# Minibinder design against a Streptomyces nuclear transport factor 2 family protein

The target is a nuclear transport factor 2 family protein from Streptomyces.

Target sequence: MNATLRYRDFFHGVFTWISGLSDAGNHGTLDEIHRFWAADGRIITCGQVKAAGIEELREHFGIYPRQYEEVEIREPFHTYLEAGDEVVIEYDILIRGRRHEGAADEGDTGRREFRVIAIFSVTDGRISEMRQIPGVRAGDA

Starting binder: GYKVYSLFLDGNKLVINAYEEDEEEYYEYEYALEELSEEASELLEEYMEKFGIESEEDLEELFEKQFFGDPLSEEQKELAAEILEAAER

Predicted structure:
């Protein structure tokens, strides 16, 4: 039997927030991190802790508006599964760095797209842990 | 000067992302490999040897690691800045 999806709207909000961090018009978006992340939340990539706690999470996401011209997390997700308060999401993410003013315009050649699978733990309506395996570039695979 | 925070290969282009200190801005720099100066090419070879990057495929995979939170070491940043300076000359 299909269970009610408890976190679908919440994760839509999370990924919309992440994608919006690099939008120049979204001043103050980083301050909304507390709406999505637990104060003791952790990001773990390929088994290594990359950020732990709200200060490190703010540092992690704070580079997005500085270093990236575009970060887009694409919907619909390739996989979305809930098992209690754990959520598995498979998605594509597109990333582009900021170009130097006056550089030759190479069109869209600086866009890079990756497939990610992540397992999120949710505690009291916030992400307490994100375990991710980023990997192969997105495509027909 | 430059504070480099990523260096990787994208197709046939060397891509270096850096904070440009005089302009106080972050920029992405791209150079076709076949158009790199001799000095920049030699420094890139030194970079790859020193840091155990054995192939262009390994160099291409670096962006994923750097984006997802494996920052460059201080030694890597210093030599990558030399590469960028040489490529900009």
């Amino acid at each position: 039997m299909n269970a009610t999806l408890r976190y679908r709207d919440f994760f839509h909000g999370v990924f919309t927030w992440i994608s919006g961090l690099s939008d120049a018009g979204n001043h103050g978006t980083l301050d909304e991190i507390h709406r999505f992340w637990a104060a003791d939340g952790r990001i773990i990539t390929c088994g290594q802790v990359k950020a732990a706690g709200i200060e490190e999470l703010r540092e992690h996401f704070g580079i997005y508006p500085r270093q990236y011209e575009e970060v887009e997390i694409r919907e619909p997700f390739h996989t979305y599964l809930e098992a209690g308060d754990e959520v598995v999401i498979e998605y594509d993410i597109l990333i582009r760095g900021r170009r130097h003013e006056g550089a030759a315009d190479e069109g869209d050649t600086g866009r890079r797209e990756f497939r990610v699978i992540a397992i999120f733990s949710v505690t009291d309506g916030r992400i307490s842990e994100m375990r991710q395996i980023p990997g192969v570039r997105a495509g027909d695979a | 000067g430059y504070k480099v925070y990523s260096l990787f290969l994208d197709g046939n282009k060397l891509v270096i992302n850096a904070y440009e200190e005089d302009e106080e801005e972050y920029y992405e720099y791209e150079y076709a490999l076949e158009e790199l100066s001799e000095e920049a090419s030699e420094l890139l070879e030194e970079y790859m040897e020193k840091f155990g990057i054995e192939s262009e495929e390994d160099l291409e995979e670096l962006f994923e690691k750097q984006f997802f939170g494996d920052p460059l070491s201080e030694e890597q940043k210093e030599l990558a800045a030399e590469i960028l300076e040489a490529a900009e000359r």

Every structure and outcome here reflects a computed view of the interface, and none was measured in a lab.

Step 1. F8Q+F67Y changes two rings in the starting binder, which is the first reference. F8 in strand 1 lies against target R112, and F67 in helix 2 against target Y68, I93 and I95. The pair is predicted to be harmful and is dropped. The variant cannot be placed reliably on the target, so its contacts offer no explanation and neither replacement can be singled out.

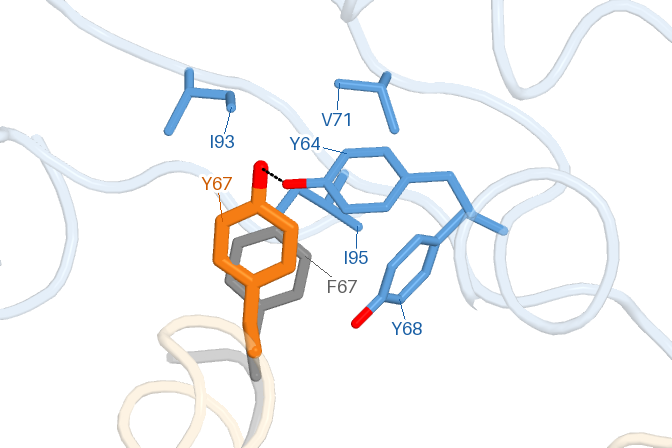
F67Y near target Y64, Y68, I93 and I95, with the old side chain gray, the new one orange and target residues blue. Throughout, dashed lines are the polar contacts of just the one model drawn; the text goes by what most predictions agree on, which may be fewer bonds.

Step 2. Y5N replaces a strand 1 tyrosine that rests against target Q67. The result is a far better predicted binder and becomes the reference. N5 keeps that contact and adds a hydrogen bond to Q67. Binder E25 gains a salt bridge to target R98, and binder Y26 a backbone hydrogen bond to target R66. The small amide probably suits the glutamine and lets the nearby loop settle closer.

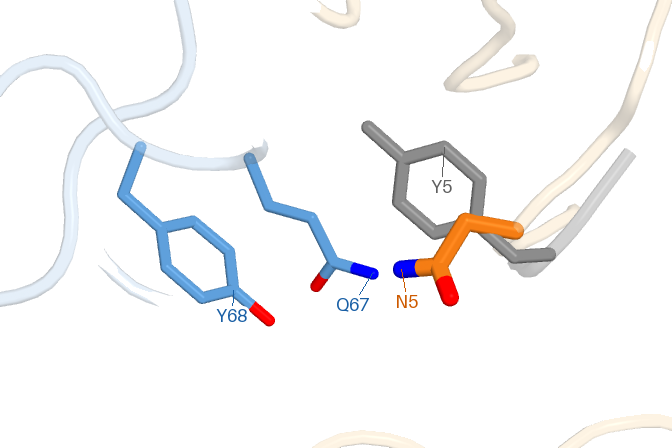
Y5N beside target Q67 and Y68.

Step 3. F8Y adds a hydroxyl to the strand 1 ring lying against target R112. This is predicted to be very harmful, and F8 stays. Y8 still meets R112, and the backbone of binder L9 gains a hydrogen bond to it. However, binder E28 loses its R112 salt bridge, and binder N5 its packing against target Q67. The hydroxyl may shift the arginine and disturb its other partners.

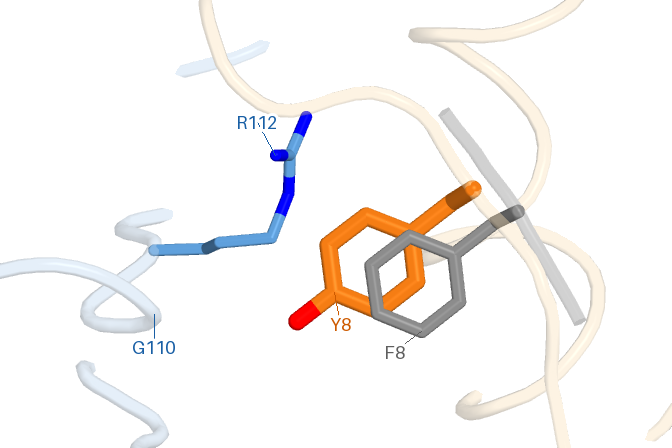
F8Y with target G110 and R112.

Step 4. In D10N+K13T, strand 1 gives up a salt bridge to target R112, and strand 2 a lysine that grazes target E106. The variant is a poorer predicted binder and is set aside. N10 hydrogen-bonds to the backbone of target T109, T13 has no lasting contact, and binder E30 pairs with target R99. Losing the charge beside R112 is a plausible cost, though it is not tested alone.

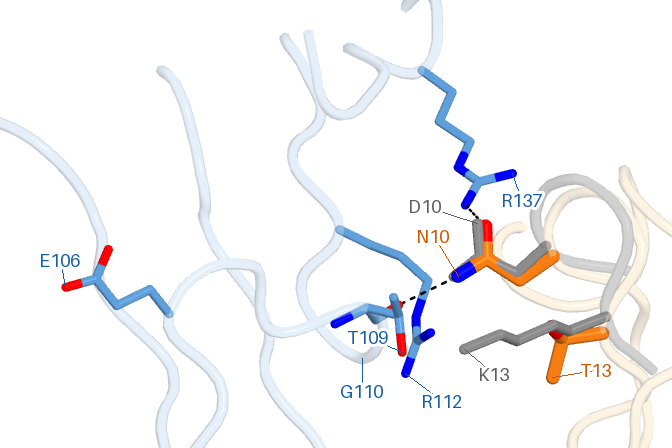
D10N+K13T near target E106, T109 and R112.

Step 5. F8D+Y27H replaces the ring against target R112 and a strand 3 ring against target R98 and H100. Predicted binding is far poorer, so the reference stands. No dependable arrangement of the complex emerges. Position 8 may need a nonpolar ring more than a charge opposite to the arginine's, but H27 could also be responsible.

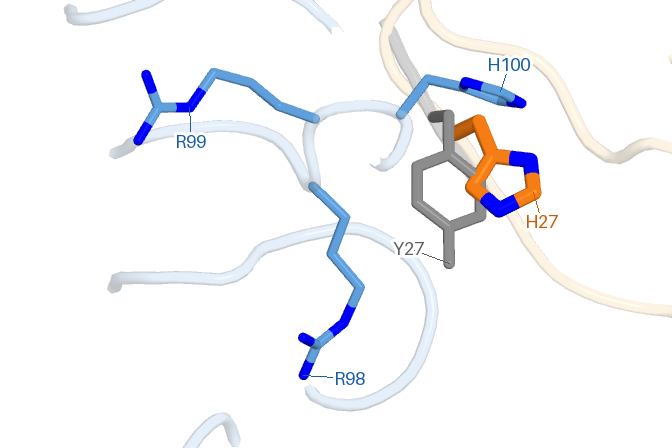
Y27H alongside target R98, R99 and H100.

Step 6. N5Y+E24K exchanges the asparagine bonded to target Q67 and reverses the charge of a loop residue whose backbone bonds to target R66. The combination is predicted to be very harmful and is discarded. Its position on the target is too uncertain to give contacts. Undoing step 2 probably accounts for some of the loss, while the share of K24 is unknown.

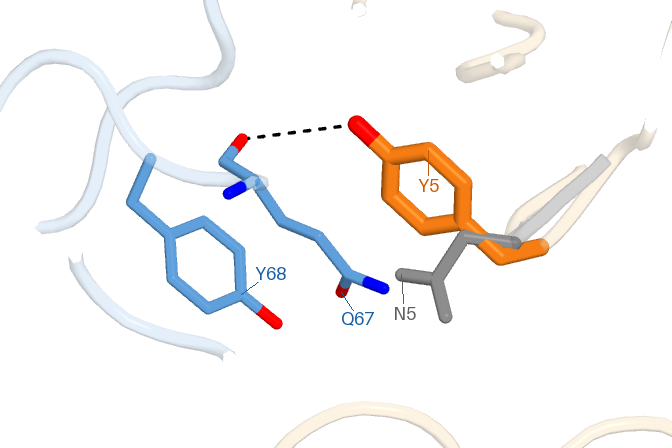
N5Y next to target Q67 and Y68.

Step 7. E24Q+F63I alters the same loop residue near target R66, along with a helix 2 ring touching target I95, R112 and F114. This makes a poorer predicted binder, and neither replacement is kept. I63 retains R112 and F114 but misses I95, and Q24 has no stable contact. Backbone bonds from binder Y26 and E28 to target R66 and H100 also disappear. Isoleucine may be too short for this patch, although the loop change could contribute.

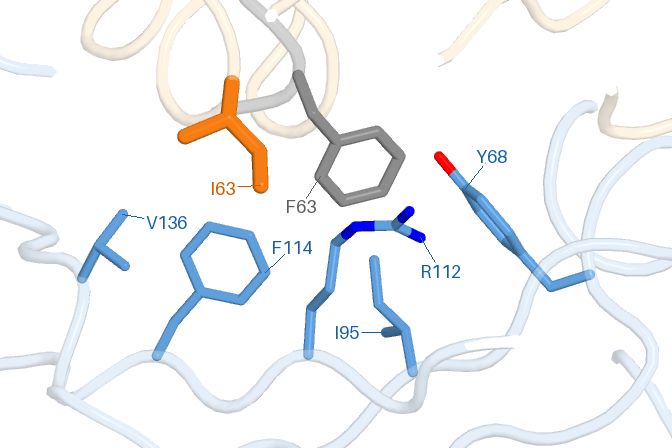
F63I among target Y68, I95, R112 and F114.

Step 8. E30Y replaces a strand 3 glutamate that only brushes target T109. It is predicted to be helpful and joins the reference. Y30 lies against T109 and hydrogen-bonds to target R112 and the backbone of target G110. Tyrosine seems to supply both a broad packing surface and a polar tip that reaches these partners.

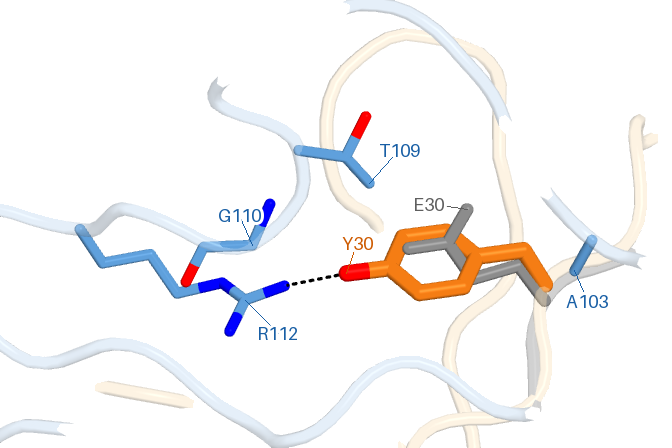
E30Y with target T109, G110 and R112.

Step 9. E64Y puts a ring in helix 2, where the glutamate leans on target F114. The variant is a poorer predicted binder, so E64 remains. Y64 touches target V136 instead, and binder F68 gains contact with target Q132. These contacts do not clearly explain the loss.

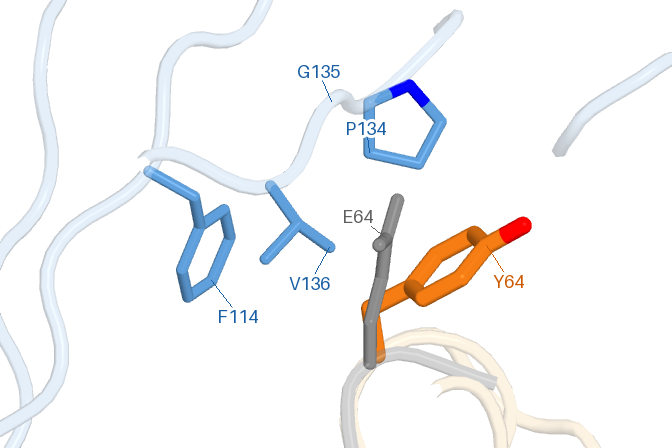
E64Y near target F114, P134 and V136.

Step 10. Y30F removes the hydroxyl from the tyrosine that meets target T109, G110 and R112. The removal is predicted to be harmful and is not adopted. F30 still rests on T109, but both hydrogen bonds are gone, and a new contact between binder N17 and target Q67 does not compensate. This suggests that the hydroxyl provides much of the benefit in step 8.

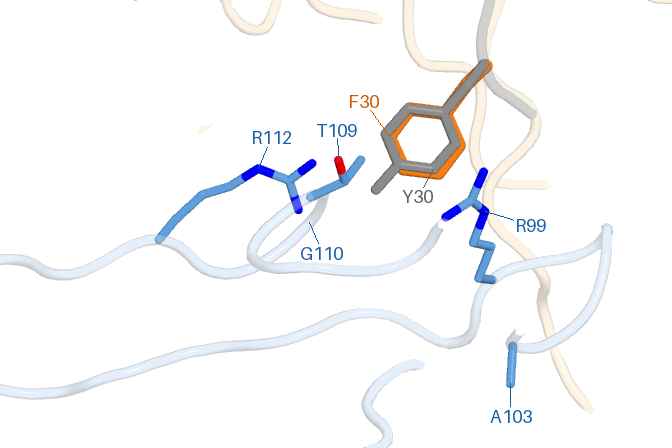
Y30F beside target T109, G110 and R112.

Step 11. K13R+E28D preserves both charges. Binder K13 skims target D105, while E28 in strand 3 touches target G97, pairs its backbone with target R98 and H100, and forms a salt bridge with target R112. The outcome is a poorer predicted binder, leaving the reference unchanged. D28 keeps everything but the salt bridge, probably because it is shorter. R13 gains a salt bridge to target E106 and a hydrogen bond to target T109, but approaches the like charge of target R99. Either replacement could carry the cost.

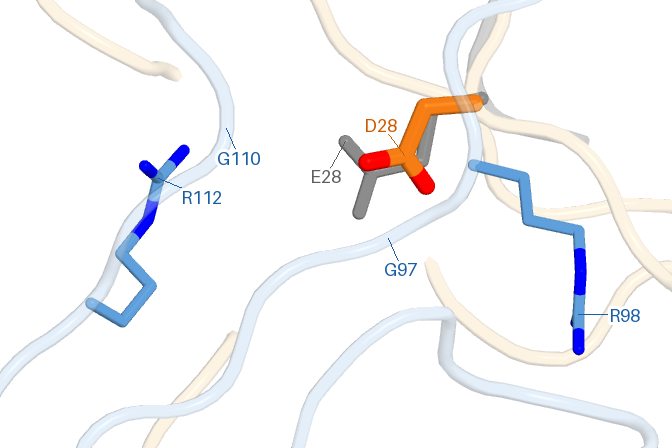
E28D with target G97, R98 and R112.

Step 12. K13R+E64Y combines two earlier replacements, at the lysine skimming target D105 and the glutamate against target F114. Together they are predicted to be harmful, and both are dropped. R13 only grazes target T109, while Y64 contacts target F114 and R137. Tyrosine may simply fit poorly here, since it is also unfavorable alone, and keeping the F114 contact does not rescue this variant.

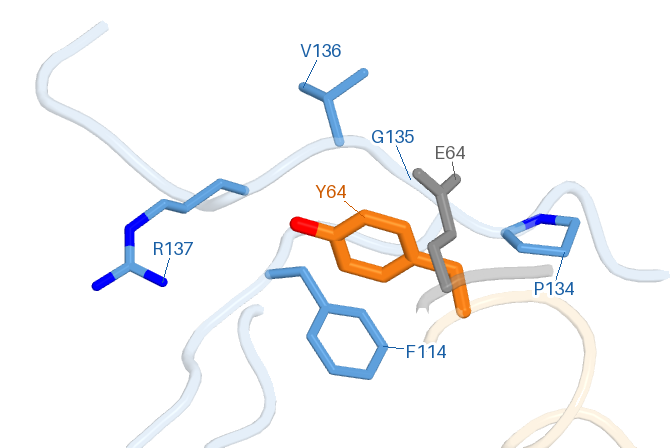
E64Y near target F114, V136 and R137.

Step 13. N17L makes a strand 2 residue at the edge of target Q67 hydrophobic. Predicted binding is poorer, and N17 is retained. L17 reaches target Y68, but binder N5 loses its hydrogen bond to Q67. The added packing apparently is worth less than the polar arrangement it disturbs.

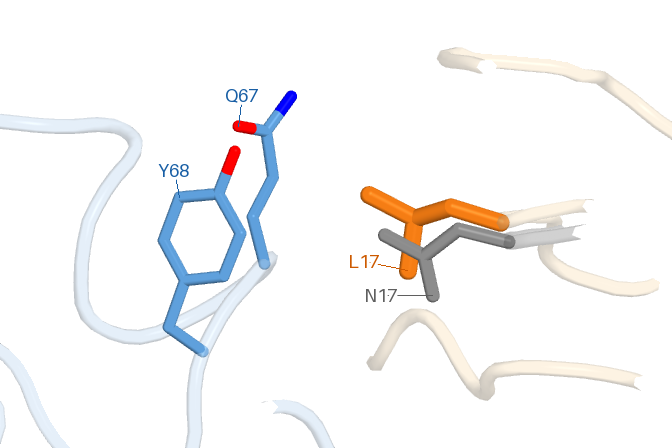
N17L beside target Q67 and Y68.

Step 14. Y19Q+F67L removes a strand 2 ring touching target R66 and the helix 2 ring set among target Y64, Y68, I93 and I95. The design is a far poorer predicted binder and goes no further. Q19 makes no lasting contact. L67 keeps Y68 and I95 and gains target F114, but loses Y64 and I93, while binder F63 loses I95. Leucine likely underfills this hydrophobic patch, though its effect is not isolated.

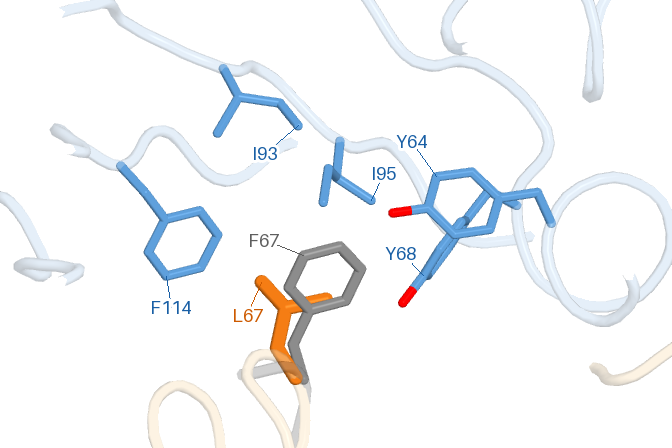
F67L among target Y64, Y68, I93, I95 and F114.

Step 15. E23K+E64G changes a loop residue with no regular target partner and removes the side chain against target F114. The pair is predicted to be very harmful, so both glutamates stay. K23 forms a salt bridge with target E101, but G64 hardly reaches F114, and binder Y26 loses its backbone bond to target R66. Glycine may loosen helix 2, or the lysine may pull the loop out of place.

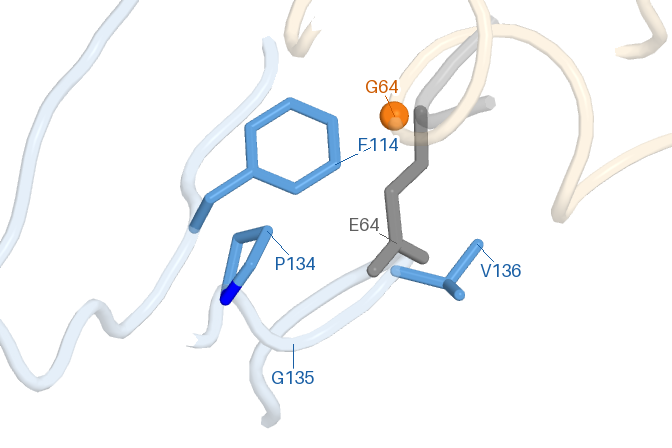
E64G near target F114, P134 and G135.

Step 16. S6N enlarges a strand 1 residue that has no persistent contact with the target. It is predicted to be harmless but brings no clear gain, and the reference keeps S6. N6 just brushes target Y68, probably too lightly to matter.

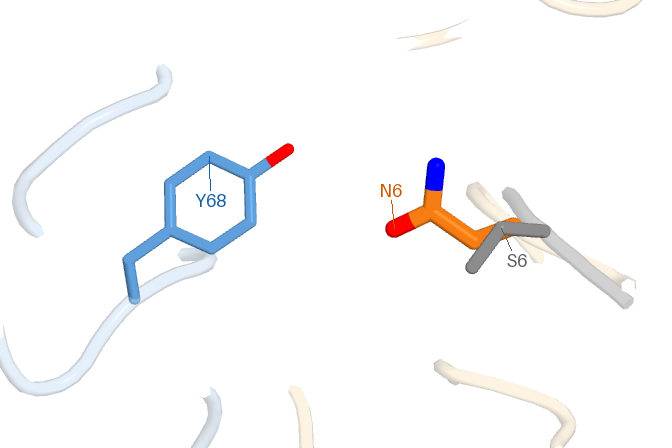
S6N next to target Y68.

Step 17. Y19S+E25P replaces the tyrosine against target R66 and a loop glutamate that both touches target R98 and forms a salt bridge with it. This yields a better predicted binder, which becomes the reference. S19 has no stable contact, and P25 rests against R98 without the charge pairing. The contacts do not explain the gain. Proline may steady the loop, but neither replacement can take the credit alone.

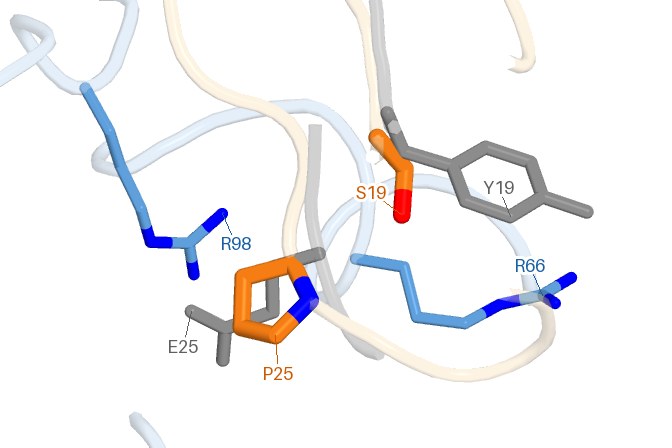
Y19S+E25P with target R66 and R98.

Step 18. P25W puts a large ring in place of the loop proline against target R98. Predicted binding is about the same, so P25 stays. W25 touches target R66 as well as R98, and the backbone of binder F68 gains a hydrogen bond to target T45. The position appears tolerant, or extra packing may offset lost rigidity.

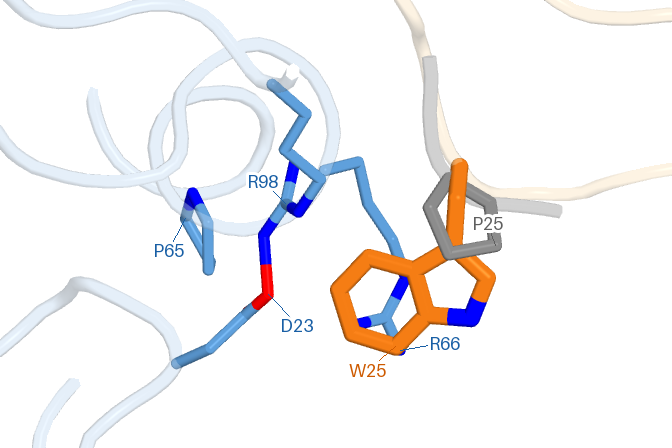
P25W near target P65, R66 and R98.

Step 19. E23D shortens a loop acid that now grazes target R66. The replacement is predicted to be harmless, with no clear benefit, and is not carried forward. D23 has no lasting contact, which suggests that the glancing one contributes little.

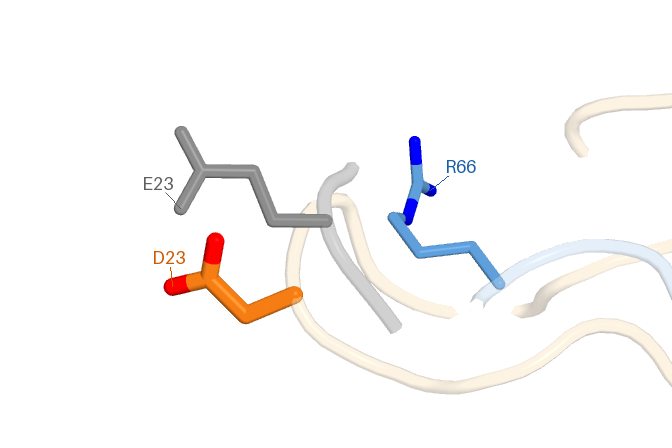
E23D beside target R66.

The best design overall is the reference from step 17. It carries Y5N+Y19S+E25P+E30Y and is a far better predicted binder than the start, with a confidently modelled interface.

Final binder: GYKVNSLFLDGNKLVINASEEDEEPYYEYYYALEELSEEASELLEEYMEKFGIESEEDLEELFEKQFFGDPLSEEQKELAAEILEAAER

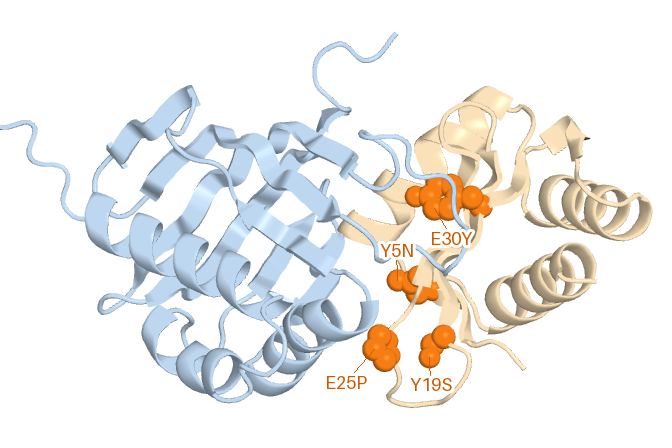
The final complex, with the target pale blue, the binder pale orange and side chains that differ from the start as orange spheres.

The predictions favor large nonpolar rings on binder helix 2. F63 and F67 cover the target patch around Y68, I93, I95 and F114, and variants with smaller aliphatic residues there fare worse, though each carries a second replacement. Binder F68 extends this surface to target V116 and P134, and binder D70 pairs with target K50, but neither is varied. At binder position 64, glutamate is preferred to tyrosine and probably to glycine.

Around target R112, the favored binder residues are phenylalanine at 8, aspartate at 10, the longer glutamate at 28 and tyrosine, with its hydroxyl, at 30. Target Q67 is best served by small amides at binder positions 5 and 17. The favored design also keeps backbone bonds from binder Y26 to target R66 and from binder E28 to target R98 and H100, while binder positions 6, 23 and 25 allow some variation. The predictions argue against adding polarity at position 8, removing the hydroxyl at 30, or gaining a peripheral contact at the expense of these central ones.